# A minibinder against a baculovirus 11.5 kDa protein

The target is the uncharacterized 11.5 kDa protein in the IAP2-VLF1 intergenic region of Autographa californica nuclear polyhedrosis virus: MNTSVDVVTKLIHLQNNVLDIMREVDQYLNSDTPDYTIESLNAPGKQFDFLDEMLTKKLIESNAIVFDEKSKNLKIIHNNINMCLNWCINLITIKHYVQ

The starting binder has 76 residues: DPNMSPGERSEYQRRRRKMRRFMMRKLIPEGKKNIAALKRLIAELEEDGEEPKSVVENIKKMLAIMQKMLALPMAH

Predicted structure:
Amino acid sequence: MNTSVDVVTKLIHLQNNVLDIMREVDQYLNSDTPDYTIESLNAPGKQFDFLDEMLTKKLIESNAIVFDEKSKNLKIIHNNINMCLNWCINLITIKHYVQ
Amino acid sequence: DPNMSPGERSEYQRRRRKMRRFMMRKLIPEGKKNIAALKRLIAELEEDGEEPKSVVENIKKMLAIMQKMLALPMAH
């Protein structure tokens, strides 16, 4: 059962997790030099795979949240969290495939 | 790609840069729209006062990161 308080708690947890991921995406996007270690030469795109997986899992988790019809503000906040996640996915995808 | 000659690698990189520019031209207007949406949401939530301050503060943090991402050199 999802009450208004329970949904707010879920959104706060989601926000904090998404913020952590967004900070890592920002670091990835700011990297102008490929990470060339001996190990990374054999596994290109490892940072991308990690971020893509984290973003995708968080989007799935976000989409599982059920909202009461009276939760206008919470739905808007939720939509903006999803927008941030999709924005990050688009940016890392561009960097990975066209860098 | 170890099988790619210098000339082939140069052409490959040229095609990748061209594709990146094309994709970024599509994303910059969306990014600006998203930033405007977050600013509006913050203003509405602060005026409303109904949601916890931590929720609004987290949106402000997301906005700051998104603004930084839009200013990245790859967007040019």
């Amino acid at each position: 059962m999802n009450t208004s308080v329970d949904v707010v708690t879920k959104l706060i947890h989601l926000q904090n997790n998404v913020l952590d991921i967004m900070r890592e995406v920002d670091q990835y996007l700011n990297s102008d030099t490929p990470d060339y270690t001996i190990e990374s030469l054999n596994a290109p795109g490892k940072q991308f795979d990690f971020l893509d997986e984290m973003l995708t899992k968080k989007l799935i988790e976000s989409n599982a949240i059920v909202f009461d019809e009276k939760s206008k503000n919470l739905k808007i906040i939720h939509n903006n969290i999803n927008m941030c996640l999709n924005w990050c996915i688009n940016l890392i995808t561009i960097k990975h495939y066209v860098q | 790609d170890p099988n790619m000659s210098p000339g082939e690698r140069s052409e490959y990189q040229r095609r990748r840069r061209k594709m990146r520019r094309f994709m970024m031209r599509k994303l910059i207007p969306e990014g600006k729209k998203n930033i405007a949406a977050l600013k509006r949401l913050i203003a509405e939530l602060e005026e409303d006062g109904e949601e916890p301050k931590s929720v609004v503060e987290n949106i402000k943090k997301m906005l700051a990161i998104m603004q930084k991402m839009l200013a990245l050199p790859m967007a040019h």

The site is almost entirely helical. The binder's first helix runs from the target's C-terminal end, near Val98, past Trp87 to Asn73. Its second helix lies between that stretch and target residues Val8 to Asn30.

All structures and effects on binding described here are computed, not measured in a laboratory. Each round makes substitutions in the running best, initially the starting binder, and is judged against it.

## The middle of the site and its flanks

Is Asn34Asp worth making in the binder? Not for binding; no change is expected. In the first helix, aspartate keeps asparagine's contact with target Met83 and adds a hydrogen bond to Trp87. Nonpolar contacts lost elsewhere may offset that bond. The starting binder stays.

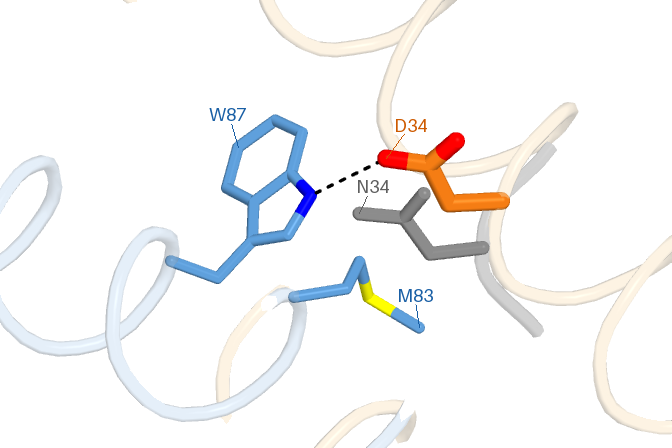
Asn34Asp beside target Met83 and Trp87, with the old side chain gray, the new one orange and target residues blue. These views use one predicted model apiece and draw its polar contacts as dashes; the text follows the consensus of the predictions, so the two can differ.

Should Met23Val + Ser54Tyr + Lys68Tyr be avoided? Yes, predicted binding drops, so the set is discarded. Valine still meets target Ile94, and binder Tyr54 rests against target Ile12 and hydrogen-bonds to Asn16. However, binder Lys68's salt bridge to target Asp26 gives way to a glancing contact. That loss is a plausible cause, though it is not tested alone.

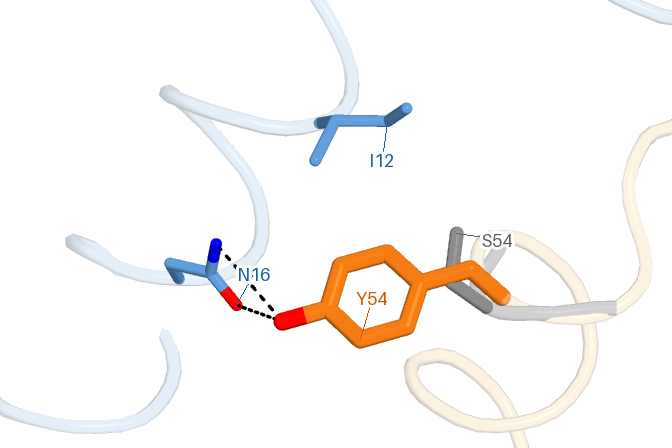
Ser54Tyr with target Ile12 and Asn16.

Would Leu41Gln + Met66Lys + Pro73Val bind any differently from the running best? Yes, slightly more strongly in the prediction, and all three carry forward. Glutamine keeps target Ile76 but loses Ile77 and Asn80. In the second helix, lysine keeps target Trp87 but loses Met83 and Cys84, while valine just grazes Leu91. These contacts do not explain the gain.

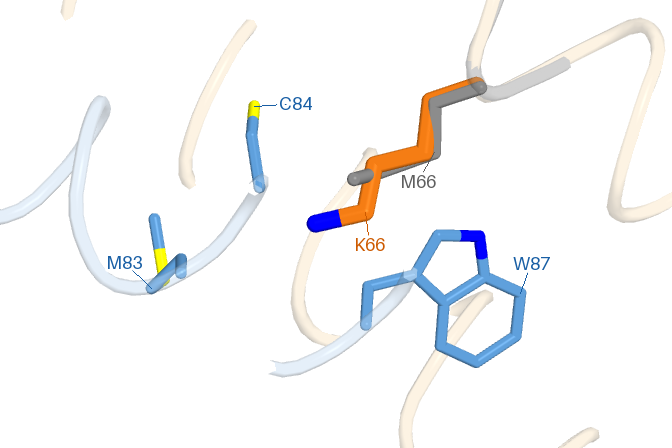
Met66Lys with target Met83, Cys84 and Trp87.

Is Leu27Phe likely to strengthen binding? Yes, a slight gain is predicted, and it joins the running best. Leucine lies against target Trp87, Asn90, Leu91 and Ile94, and phenylalanine holds all but Ile94 in this model. Its broad ring may cover the largely nonpolar surface beside the tryptophan more fully.

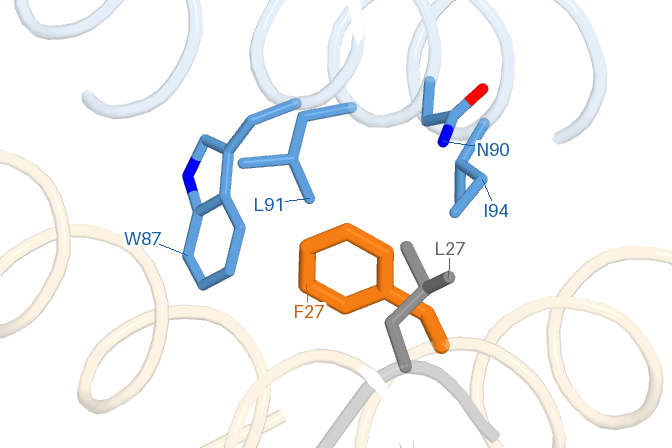
Leu27Phe with target Trp87, Asn90, Leu91 and Ile94.

## The two ends of the first helix

Is Leu45Gln worth making? Probably not; binding is predicted to fall steeply, so leucine stays. Near the end of the first helix, leucine sits against target Asn73 and Ile76, whereas polar glutamine only brushes Asn73. Farther off, binder Phe27 loses target Trp87, and the start of the helix picks up target Asp35 and Tyr36. This suggests a shift of the whole binder, which may matter more than the local loss.

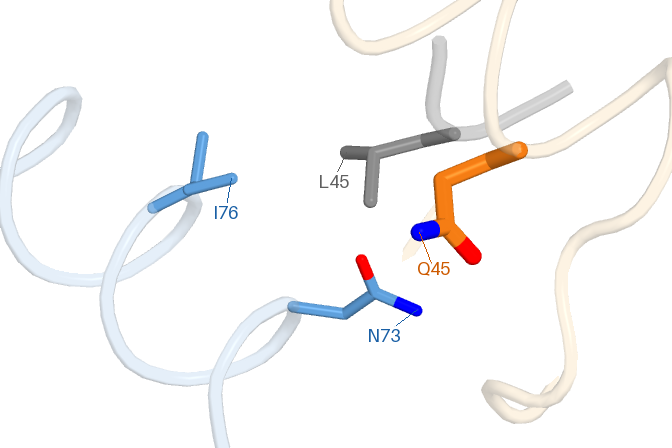
Leu45Gln with target Asn73 and Ile76.

Should Arg20Ala be avoided? No, it boosts predicted binding and is kept. Arginine leans on target Val98, while alanine lightly touches Ile94, Tyr97 and Val98, and nearby binder Met23 gains target Thr93. Removing a long, charged side chain may let the helix settle against this mostly nonpolar patch.

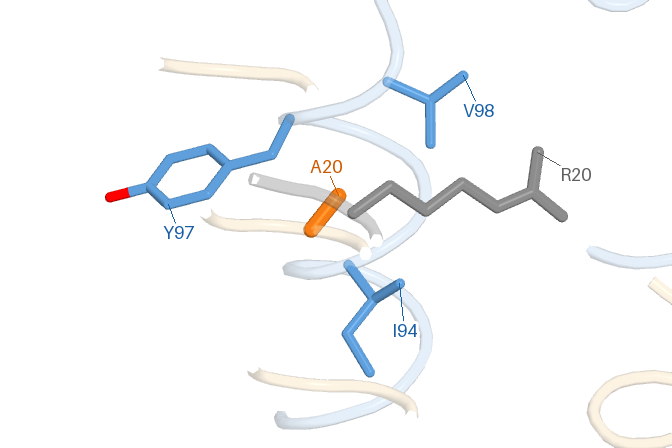
Arg20Ala with target Ile94, Tyr97 and Val98.

Would Asp48Tyr change how well the binder holds the target? No, computed binding is essentially the same, and the running best stands. Aspartate's hydrogen bond to target Asn73 disappears, and tyrosine finds no lasting partner. That peripheral bond appears dispensable.

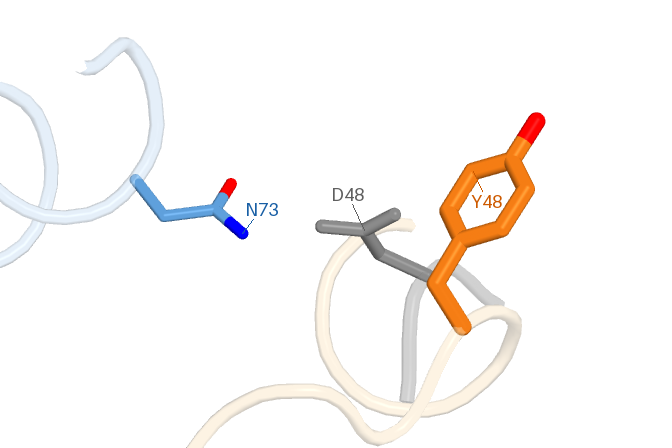
Asp48Tyr with target Asn73.

## The surface from target Trp87 to Val98

Is Met23Leu + Met69Gln likely to strengthen binding? Yes, a gain is predicted, and the pair enters the running best. Leucine keeps methionine's contacts with target Thr93, Ile94 and Tyr97. In the second helix, glutamine gives up target Val25 and Asp26, retains Leu29 and Leu91, and hydrogen-bonds to Trp87 and the backbone of Met22. An amide can suit nonpolar surroundings when it finds such partners, but this round cannot assign credit to either substitution.

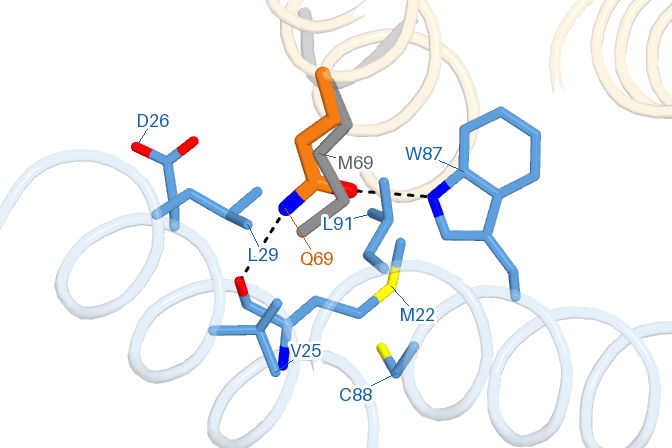
Met69Gln with target Met22, Val25, Asp26, Leu29, Trp87 and Leu91.

Would Phe27Val be worthwhile? Probably not; weaker binding is predicted, and phenylalanine remains. Valine still reaches target Trp87, Asn90 and Ile94 but loses Leu91, and binder Ala20 loosens from target Tyr97 and Val98. Together with the leucine comparison, this suggests that binder position 27 rewards a large nonpolar side chain.

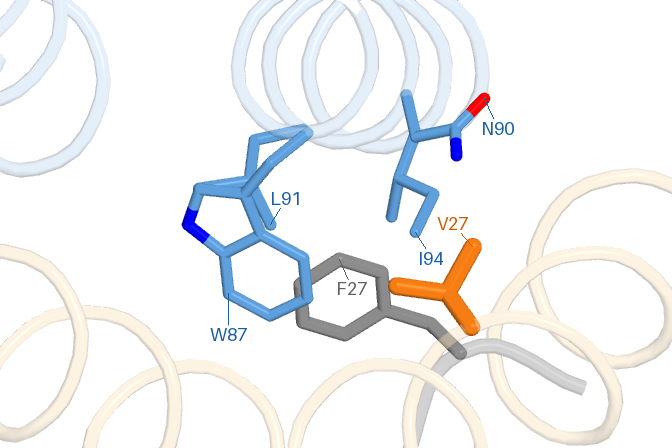
Phe27Val with target Trp87, Asn90, Leu91 and Ile94.

Should Arg16Ser + Met24Leu + Val73Tyr be avoided? Yes, modelled binding falls, and none is kept. Arginine lies against target Tyr97 and hydrogen-bonds to the His96 backbone, whereas serine only bonds to the Tyr97 backbone. Leucine has a fainter hold on target Ile94 than methionine does. Tyrosine, replacing a valine that grazes target Leu91, bonds to that residue's backbone and covers both Leu91 and Ile94. Meanwhile, binder Gln69 loses its bond to target Met22. The losses may outweigh the new contacts, though no single substitution can be blamed.

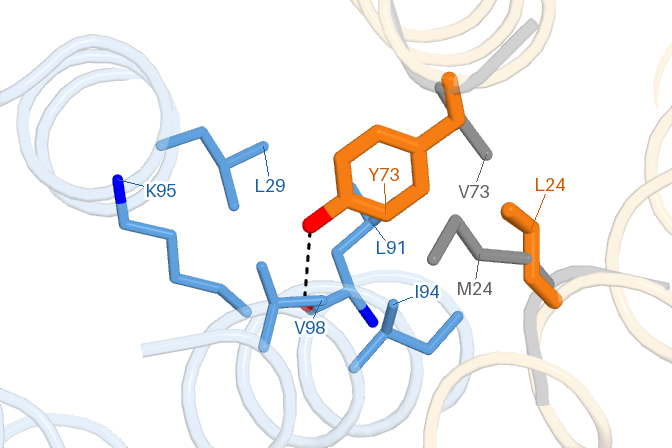
Val73Tyr + Met24Leu with target Leu29, Leu91, Ile94, Lys95 and Val98.

## The connecting loop and neighboring helical turns

Would Glu51Ile bind any differently from the running best? No, essentially no difference is expected, so glutamate stays. Either side chain in this loop lies against target Asn73 and Ile77. Isoleucine cannot make glutamate's hydrogen bond to Asn73, which seems to cost little.

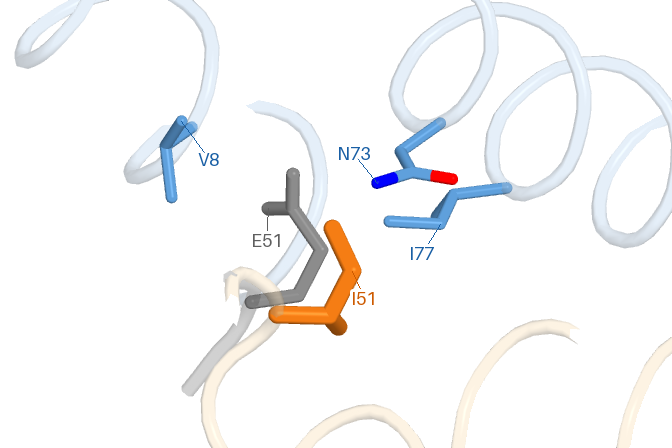
Glu51Ile with target Val8, Asn73 and Ile77.

Is Leu45Thr + Glu51Ile + Ile59Thr likely to strengthen binding? No, it is predicted to be neutral and is not adopted. Binder Thr45 leaves target Asn73 and Ile76 and only skims Ile77, while binder Ile51 keeps just its contact with target Asn73. Binder Thr59 trades contact with target Asn80 for a hydrogen bond to Gln15. Binder Leu38 and Gln41 take up that Asn80, which may compensate.

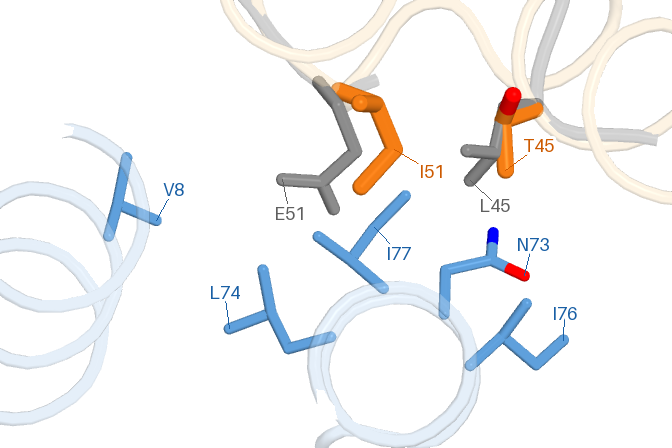
Glu51Ile + Leu45Thr with target Val8, Asn73, Leu74, Ile76 and Ile77.

Is Leu45Ser + Asp48Gln + Asn58Ala worth making? Not for binding; no change is computed, and the running best holds. Serine loses leucine's contacts, and glutamine swaps the bond to target Asn73 for a light touch on Lys72. Alanine stays against target Gln15 but gives up Leu19 and asparagine's hydrogen bonds to Gln15 and Asn16. Those bonds appear inessential here, although a new one from binder Gln41 to target Asn80 may mask a cost.

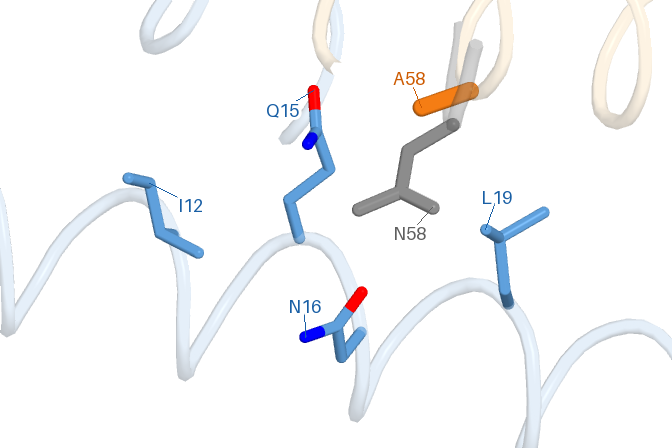
Asn58Ala with target Ile12, Gln15, Asn16 and Leu19.

Should Leu45Ser + Asp48Asn + Met62Thr be avoided? Not necessarily; it is modelled as neutral, though it is not carried forward. Neither serine nor asparagine stays in contact with the target. Threonine keeps target Met22 and Cys84 but lacks methionine's reach to Gln15, Val18 and Leu19. New salt bridges from binder Glu50 and Glu51 to target Lys72 may make up the difference.

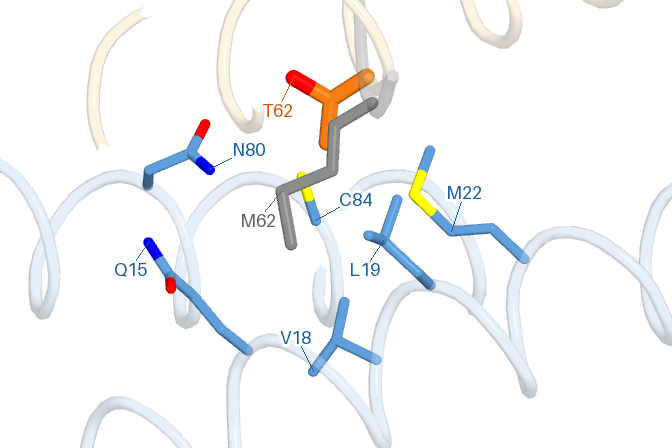
Met62Thr with target Gln15, Val18, Leu19, Met22, Asn80 and Cys84.

## The whole interface

The best design overall carries Arg20Ala + Met23Leu + Leu27Phe + Leu41Gln + Met66Lys + Met69Gln + Pro73Val. It is predicted to bind far better than the start, with a confidently modelled interface.

Its sequence is: DPNMSPGERSEYQRRRRKMARFLMRKFIPEGKKNIAALKRQIAELEEDGEEPKSVVENIKKMLAIKQKQLALVMAH

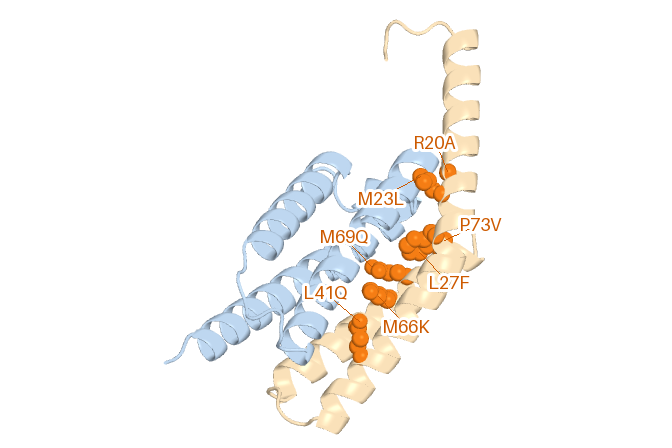
The final complex, with the target pale blue, the binder pale orange and side chains that differ from the start as orange spheres.

The predictions favor a close fit to the target surface from Trp87 to Val98. The clearest preferences are at binder position 27, where phenylalanine edges out leucine and plainly beats valine, and position 20, where small alanine beats arginine. Binder Leu23 and a hydrogen-bonding Gln69 are favored as a pair, while Gln41, Lys66 and Val73 have slight support as a group.

Around the binder's loop, the predictions are more tolerant. Positions 48 and 51 accept single substitutions, as does position 34 farther up the helix, and positions 58, 59 and 62 accept smaller residues within combinations. Leucine is the safest choice at 45: threonine and serine pass alongside other changes, but glutamine alone is strongly disfavored.

The predictions also advise against valine at 27 and against the combinations that replace binder Arg16 and Met24, or Met23 and Lys68, while adding tyrosine. In both combinations, new hydrogen bonds accompany weaker predicted binding, so an added contact needs to be weighed against what the rest of the interface gives up.